# Swapping side chains on an antibody against adenine phosphoribosyltransferase

The target was adenine phosphoribosyltransferase from Actinomycetes, an enzyme that recycles adenine into AMP.

Target sequence: MSGPVGDAGAEVAATVSTGMRDVQDFPLPGVLFKDISPLLADPQAFGMAVRALADAARAAGGVDLVSGVEARGFVLAAALANELNCGLVLVRKAGKLPPPTVTREYQLEYGTAVLEVPLGVLDGRRVYVVDDVLATGGTLAAATQLLTEAGAEISGTGVLLEIGFLNGRAALSGLSGSSGPRVTALLRV

Starting antibody Fv: VH: EVKLEESGGGLVQPGGSMKLSCVASGFTFKLIHMNWVRQSPEKGLDWVAEINPPEDNSVTHYAESVKGRFTISRDDSKNSVYLQMNNLRPEDTGIYYCTPFNGYIAYWGQGTLVTVSA VL: DVVMTQTPLSLPVSLGDQASISCRSSQSVVFVSGSNGLHWFLQKPGQSPKLLIYKASNRASGVPERFSGSGSGTDFTLKISRVEAEDLGVYFCSQTAKKPYTFGGGTKLEIK

Folding the sequences together gives this model.
Amino acid sequence: MSGPVGDAGAEVAATVSTGMRDVQDFPLPGVLFKDISPLLADPQAFGMAVRALADAARAAGGVDLVSGVEARGFVLAAALANELNCGLVLVRKAGKLPPPTVTREYQLEYGTAVLEVPLGVLDGRRVYVVDDVLATGGTLAAATQLLTEAGAEISGTGVLLEIGFLNGRAALSGLSGSSGPRVTALLRV
Amino acid sequence: EVKLEESGGGLVQPGGSMKLSCVASGFTFKLIHMNWVRQSPEKGLDWVAEINPPEDNSVTHYAESVKGRFTISRDDSKNSVYLQMNNLRPEDTGIYYCTPFNGYIAYWGQGTLVTVSA
Amino acid sequence: DVVMTQTPLSLPVSLGDQASISCRSSQSVVFVSGSNGLHWFLQKPGQSPKLLIYKASNRASGVPERFSGSGSGTDFTLKISRVEAEDLGVYFCSQTAKKPYTFGGGTKLEIK
């Protein structure tokens, strides 16, 4: 194994790796937070990451909507939807979308999350889901389940970083309706 | 080092009210779900309430045994969480702990004793 | 609600013995991610609970290697390979995978 590894090639993995900052003990002691602010602030790195995610989304067989989870997932989802020239749907915490919504409560590792999506806009649509980090996969699994319940067909999932030992890919296994997960990670650590 | 200091407990008659406070330090309080958990010899450890961070609209959840009587709140400028307890019953007696939550309850303070008795 | 059943309720041991404590949940206590939402605490006399094991098998910082956790889904075990005097007290399991969060009734580890 030589250098950064990821699903979109070594150059993309190296770029994402350089644009990530580790913040130890944030927000609690023992937690390692992955800060993507340097990547977002670098126009070449950000553009490369978005293009790599767009390539992955196109390879997944077509995308009607990109979806992102609040809050950093929104940034990536908006950039990706624009790159793909397709629509955007947001997965929000409860009470932030006007009704009618599909709303579900999920118990995640960091606490209870109540998530919602708009009712009636996802039925039969192919949705590509993005977020910044795939850690345990709980948030993305919850978002994927919610989108599917609201009528979406999940075409795949894209992230900047996968933390491999947390086994987040397993959490997403089978949720997209494939025999294997269609998860793309630009950097795996 | 995470520090949690609960206060405000004491003796109160049934039907009375009491407000507990907890001051936290050693972590980024405004990003963390906070909980109250109580312990009594009769019932053991018993989860009471949770409040989400402000970015999650400070959504609250309560155990059924306290719903409608207890209110959890937070003041993120003071790194503090509170528990307003109304219409207290003898079964509310116990040591009350405030705890930060990150998938499990790793940190516990000394607690504050609430005794509900005539 | 998820009921957490610990066995035994009292566990007398001699120092140096192996100890094993069981926790069984009435429902699967797995997070959406598939990880186990089952944790172990020790409460020594006059003290607050302290975390020993989180997510079934991960030792908390500063916890000696003689403590180990195992299991998944509904059946979990805490083992102490060689009991020392500072290990005496009440052990609790706890689940955080489903609201309301619930706790086992405790296992008192004590000298014969």

The site comprised the target's Phe26–Pro29 loop, the Lys93–Lys96 and Glu105–Thr112 stretches, and a patch around Gly138. Numbering runs sequentially along each chain, without an antibody numbering scheme.

Nothing was measured; every structure and binding effect was predicted by a model. Each round altered the template, meaning the best design so far.

## Round 1: heavy-chain N102W, light-chain K99S

Heavy-chain Asn102 packed against target Leu28, and light-chain Lys99 hydrogen-bonded to target Thr112. It seemed that the swaps left predicted affinity about where it was, so neither was kept.

The tryptophan reached target Pro27, Leu28, Val31 and Tyr110, while the serine touched Gln107. Hydrogen bonds lost elsewhere may have offset these gains.

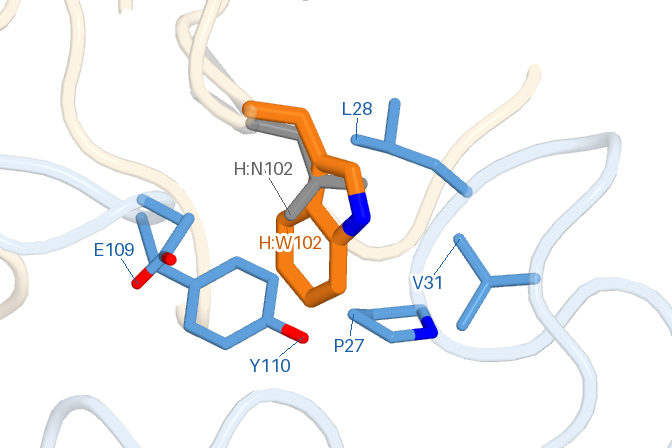
Heavy-chain N102W near target Pro27, Leu28, Val31 and Tyr110, with the old side chain gray, the new orange and the target blue. Only one of the repeated predictions is pictured each time, with dashes for its possible hydrogen bonds; the discussion ignores those that don't recur across predictions.

## Round 2: heavy-chain D56E and F101L, light-chain F31M

Heavy-chain Asp56 formed a salt bridge with target Lys93, heavy-chain Phe101 lay against Tyr110 and Gly111, and light-chain Phe31 covered Gln107–Glu109. The substitutions sharply reduced predicted affinity and were dropped.

The complex could not be modelled reliably. Losing two aromatic rings was a plausible cause, though no swap was isolated.

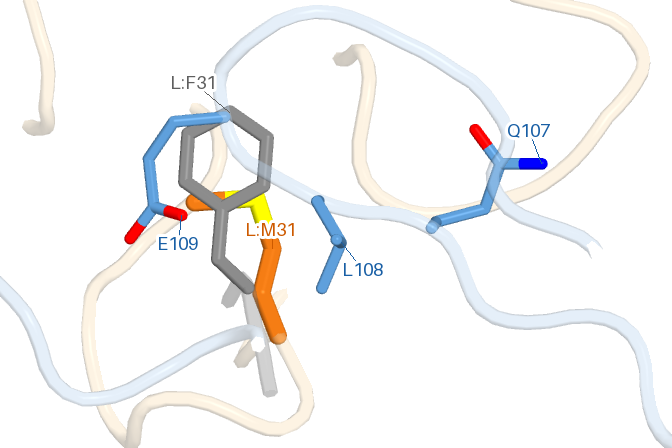
Light-chain F31M with target Gln107, Leu108 and Glu109.

## Round 3: light-chain K55R and K99L

Light-chain Lys55 grazed target Glu109 and Thr136, while Lys99 bonded to Thr112. The binder bearing both swaps was predicted to stick better and became the template.

Arg55 made no lasting contact, and Leu99 rested on target Thr112. Heavy-chain Asn52 gained a hydrogen bond to that threonine, and heavy-chain Glu55 a salt bridge to target Lys93. Leucine may have suited threonine's methyl group, but the credit stayed with the pair.

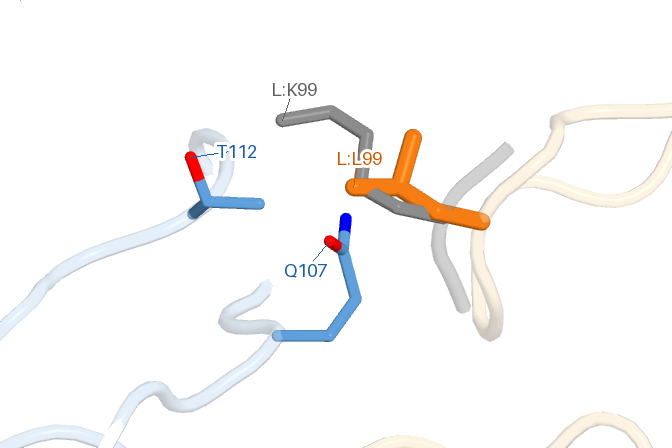
Light-chain K99L with target Gln107 and Thr112.

## Round 4: heavy-chain F27W

Heavy-chain Phe27 leaned on target Leu28. Once F27W was made, the predicted interaction was roughly preserved, and the template stayed.

Tryptophan touched the same leucine, suggesting that the smaller ring already sufficed.

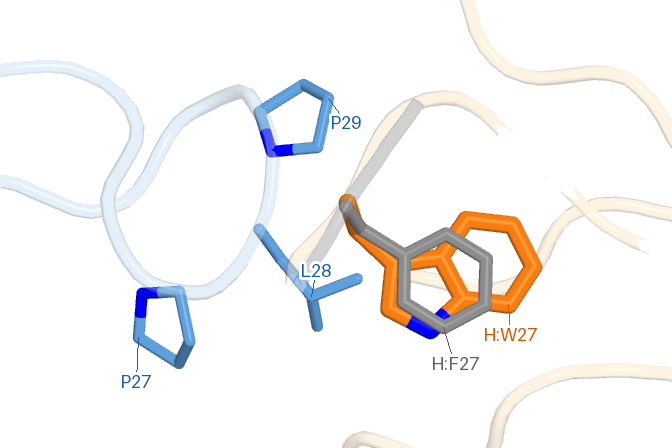
Heavy-chain F27W with target Pro27, Leu28 and Pro29.

## Round 5: heavy-chain I32F and N102F, light-chain S33D

Heavy-chain Ile32 and Asn102 both met target Leu28, with Ile32 also touching Pro27. Light-chain Ser33 hydrogen-bonded to target Glu109 and touched Thr136. This variant was predicted to bind far more loosely and was discarded.

No trustworthy pose emerged. Aspartate might have repelled Glu109, or the two new rings might have crowded each other.

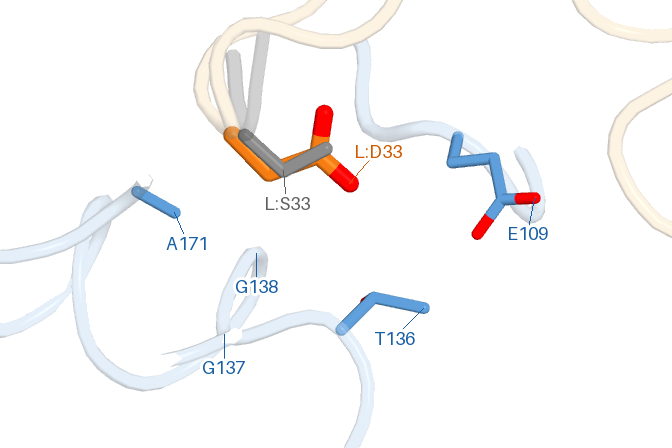
Light-chain S33D with target Glu109, Thr136 and Gly138.

## Round 6: heavy-chain G26E and N102H

Heavy-chain Gly26 only brushed target Pro29, and Asn102 sat against Leu28. Relative to the template, the swaps made a roughly equivalent predicted binder and were not retained.

Glu26 remained peripheral, while His102 added contact with target Tyr110. As in round 1, extra contact there brought no evident net benefit.

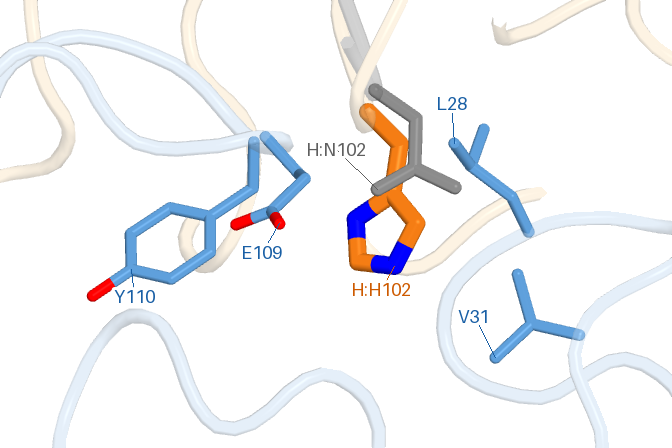
Heavy-chain N102H with target Leu28 and Tyr110.

## Round 7: light-chain V32I

In the template, light-chain Val32 touched target Gly138. V32I appeared to leave predicted affinity higher and was carried forward.

Isoleucine reached target Tyr106, Gly138, Ala141, Ala142 and Gln145. Its one extra carbon probably filled this largely nonpolar hollow better, and here the gain belonged to a single swap.

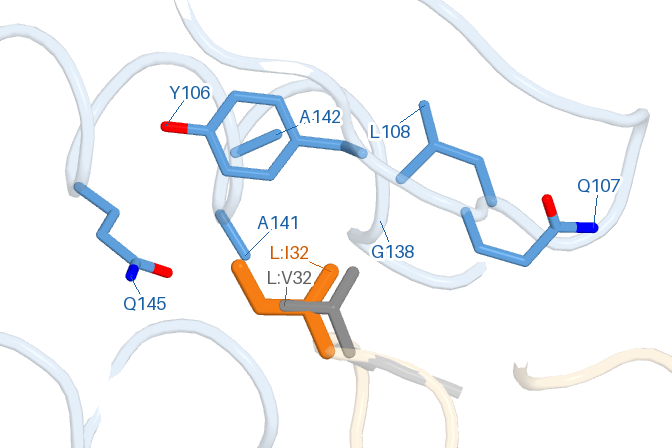
Light-chain V32I with target Tyr106, Gly138, Ala141, Ala142 and Gln145.

## Round 8: heavy-chain G103R, light-chain F31G

Heavy-chain Gly103 shared a backbone hydrogen bond with target Glu109, and light-chain Phe31 spanned Gln107–Glu109. The substitutions greatly reduced computed affinity, so the template stood.

Arg103 scarcely met the target, Gly31 had no stable contact, and light-chain Ser35 lost its bond to Glu109. The grip on this stretch had apparently loosened from both sides.

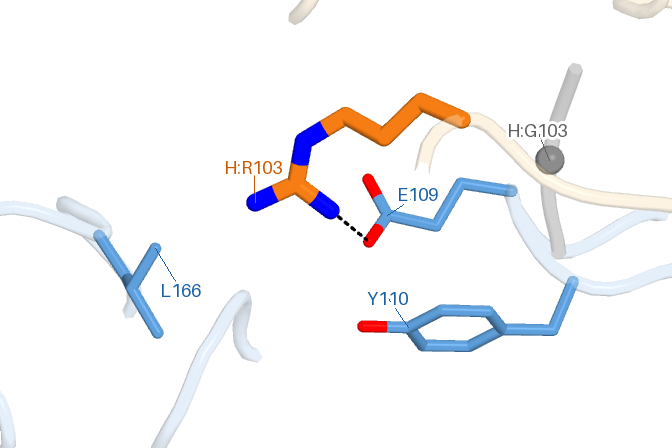
Heavy-chain G103R with target Glu109 and Tyr110, the old binder overlaid on the new pose.

## Round 9: light-chain F31P

Light-chain Phe31, lying across target Gln107–Glu109, was now changed alone. The binder bearing F31P was predicted to stick worse than the template and was set aside.

Proline held no consistent contact, and heavy-chain His33 and Phe101 lost interactions with target Tyr110. A need for the broad aromatic ring would fit the methionine and glycine variants too.

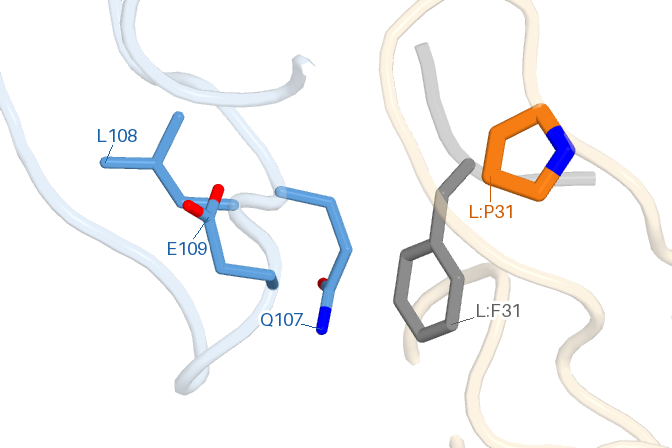
Light-chain F31P with target Gln107, Leu108 and Glu109.

## Round 10: heavy-chain N102Y, light-chain S33Y

Heavy-chain Asn102 touched target Leu28, while light-chain Ser33 bonded to Glu109. Once both became tyrosine, the modelled interaction was undermined, and neither swap was kept.

Both rings packed widely, Tyr102 around target Leu28 and Tyr33 around Thr136. However, the serine's hydrogen bond vanished, as did the contacts of heavy-chain His33 and Phe101 with target Tyr110. Added bulk may have displaced more useful interactions.

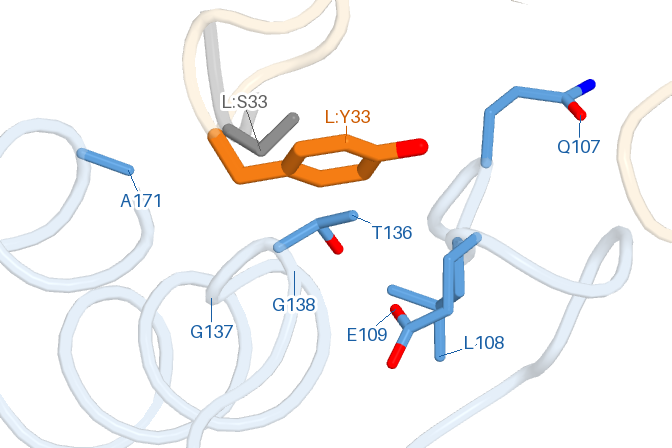
Light-chain S33Y with target Leu108, Glu109, Thr136 and Gly138.

## Round 11: heavy-chain L31V, light-chain T96L

Heavy-chain Leu31 lay on target Phe26 and Pro27, and the backbone of light-chain Thr96 hydrogen-bonded to Gln107. The variant was predicted to bind more loosely and was dropped.

The shorter valine reached only Pro27, and Leu96 lost the Gln107 bond. Either loss could have mattered.

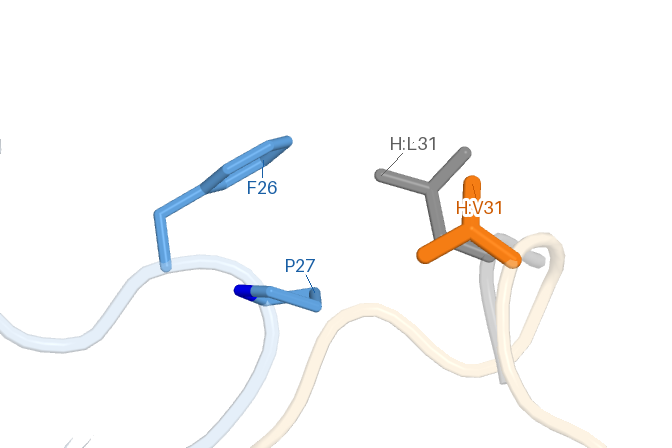
Heavy-chain L31V with target Phe26 and Pro27.

## Round 12: heavy-chain F101Y, G103N and Y104N

Heavy-chain Phe101 packed against target Tyr110 and Gly111, Gly103 bonded to the Glu109 backbone, and Tyr104 grazed Glu109. Relative to the template, these swaps made a better predicted binder, and all three were adopted.

Tyr101 kept the ring's contacts and added a hydrogen bond to the Glu109 backbone. Asn103 retained its backbone bond and also packed on Glu109, while Asn104 had no regular target partner. A closer hold on Glu109 probably helped, though individual contributions were unresolved.

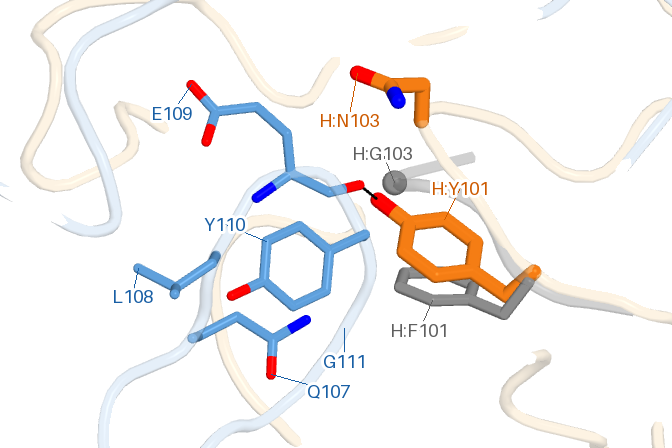
Heavy-chain F101Y and G103N with target Glu109, Tyr110 and Gly111.

## Round 13: light-chain S33I and T96S

Light-chain Ser33 and Thr96 hydrogen-bonded to target Glu109 and Gln107, respectively. The swaps seemed to leave predicted affinity much lower, and the template remained.

Ser96 kept its backbone bond. Ile33 touched target Thr136–Gly138 and Ala171 but could not bond to Glu109, and neighbouring light-chain Ile32 lost Gly138. Together with the aspartate and tyrosine variants, this suggested that position 33 needed a small hydrogen-bond donor.

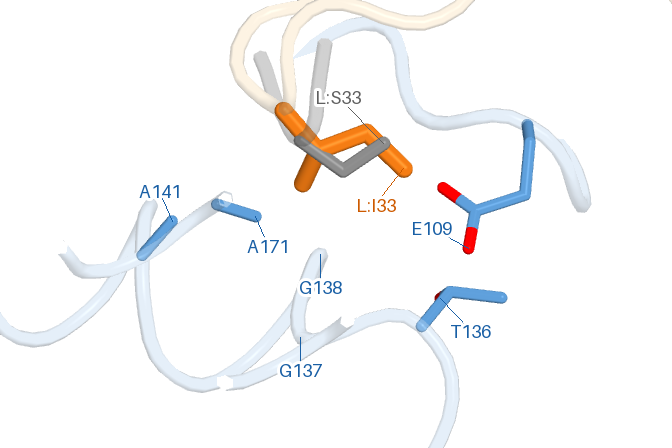
Light-chain S33I with target Glu109, Thr136, Gly138 and Ala171.

## Round 14: heavy-chain T28L and E50H, light-chain Y101N

Heavy-chain Thr28 contacted target Phe26 and Pro27, heavy-chain Glu50 skimmed Thr112, and light-chain Tyr101 both packed on and bonded to Gln107. The substitutions steeply reduced predicted affinity and were discarded.

Leu28 on the heavy chain preserved the threonine's contacts, and His50 stayed marginal. Light-chain Asn101 nearly lost Gln107, while heavy-chain Asn52 and light-chain Leu99 each lost a Thr112 interaction. Weaker anchoring at these two target residues was a likely explanation.

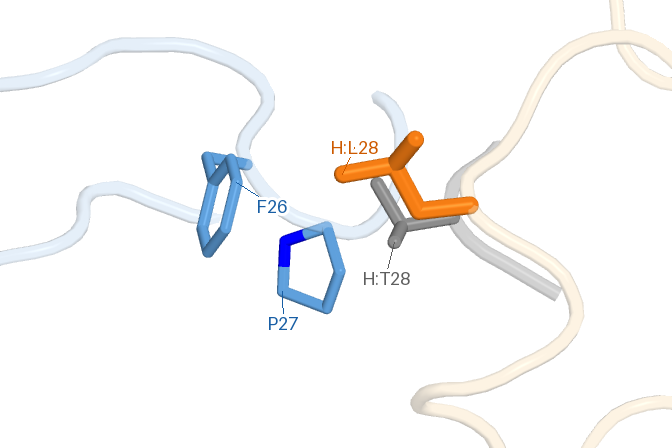
Heavy-chain T28L with target Phe26 and Pro27.

## What this target wanted

The best design came from round 12 and was predicted to bind far better than the start. It carried light-chain K55R, K99L and V32I, and heavy-chain F101Y, G103N and Y104N.

Final sequence: VH: EVKLEESGGGLVQPGGSMKLSCVASGFTFKLIHMNWVRQSPEKGLDWVAEINPPEDNSVTHYAESVKGRFTISRDDSKNSVYLQMNNLRPEDTGIYYCTPYNNNIAYWGQGTLVTVSA VL: DVVMTQTPLSLPVSLGDQASISCRSSQSVVFISGSNGLHWFLQKPGQSPKLLIYRASNRASGVPERFSGSGSGTDFTLKISRVEAEDLGVYFCSQTAKLPYTFGGGTKLEIK

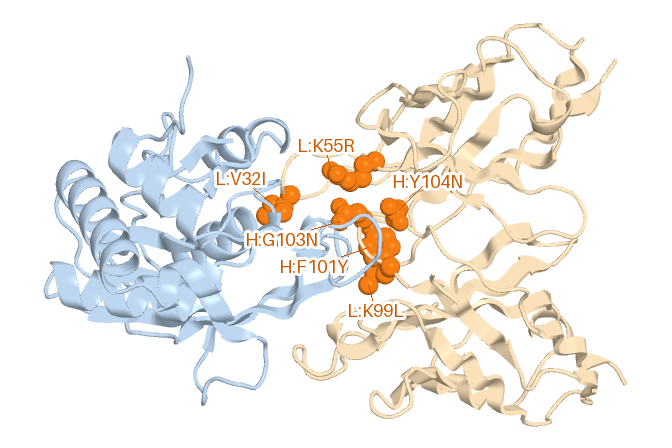
The whole final complex, target pale blue and binder pale orange, with changed side chains as orange spheres.

The predictions favored a close fit along target Gln107–Thr112. The best design supplied aromatic rings at light-chain 31 and 101 and heavy-chain 101, serines at light-chain 33 and 35 for Glu109, and leucine at light-chain 99 beside Thr112. Light-chain 32 preferred isoleucine to valine near target Ala141, while nonpolar heavy-chain residues 27, 31 and 32 held the Phe26–Pro29 loop.

The predictions argued against removing the light-chain Phe31 ring and, less certainly because other swaps came along, against shrinking light-chain Tyr101 or putting bulk or negative charge at light-chain 33. Larger rings at heavy-chain 27 or 102 brought no predicted gain.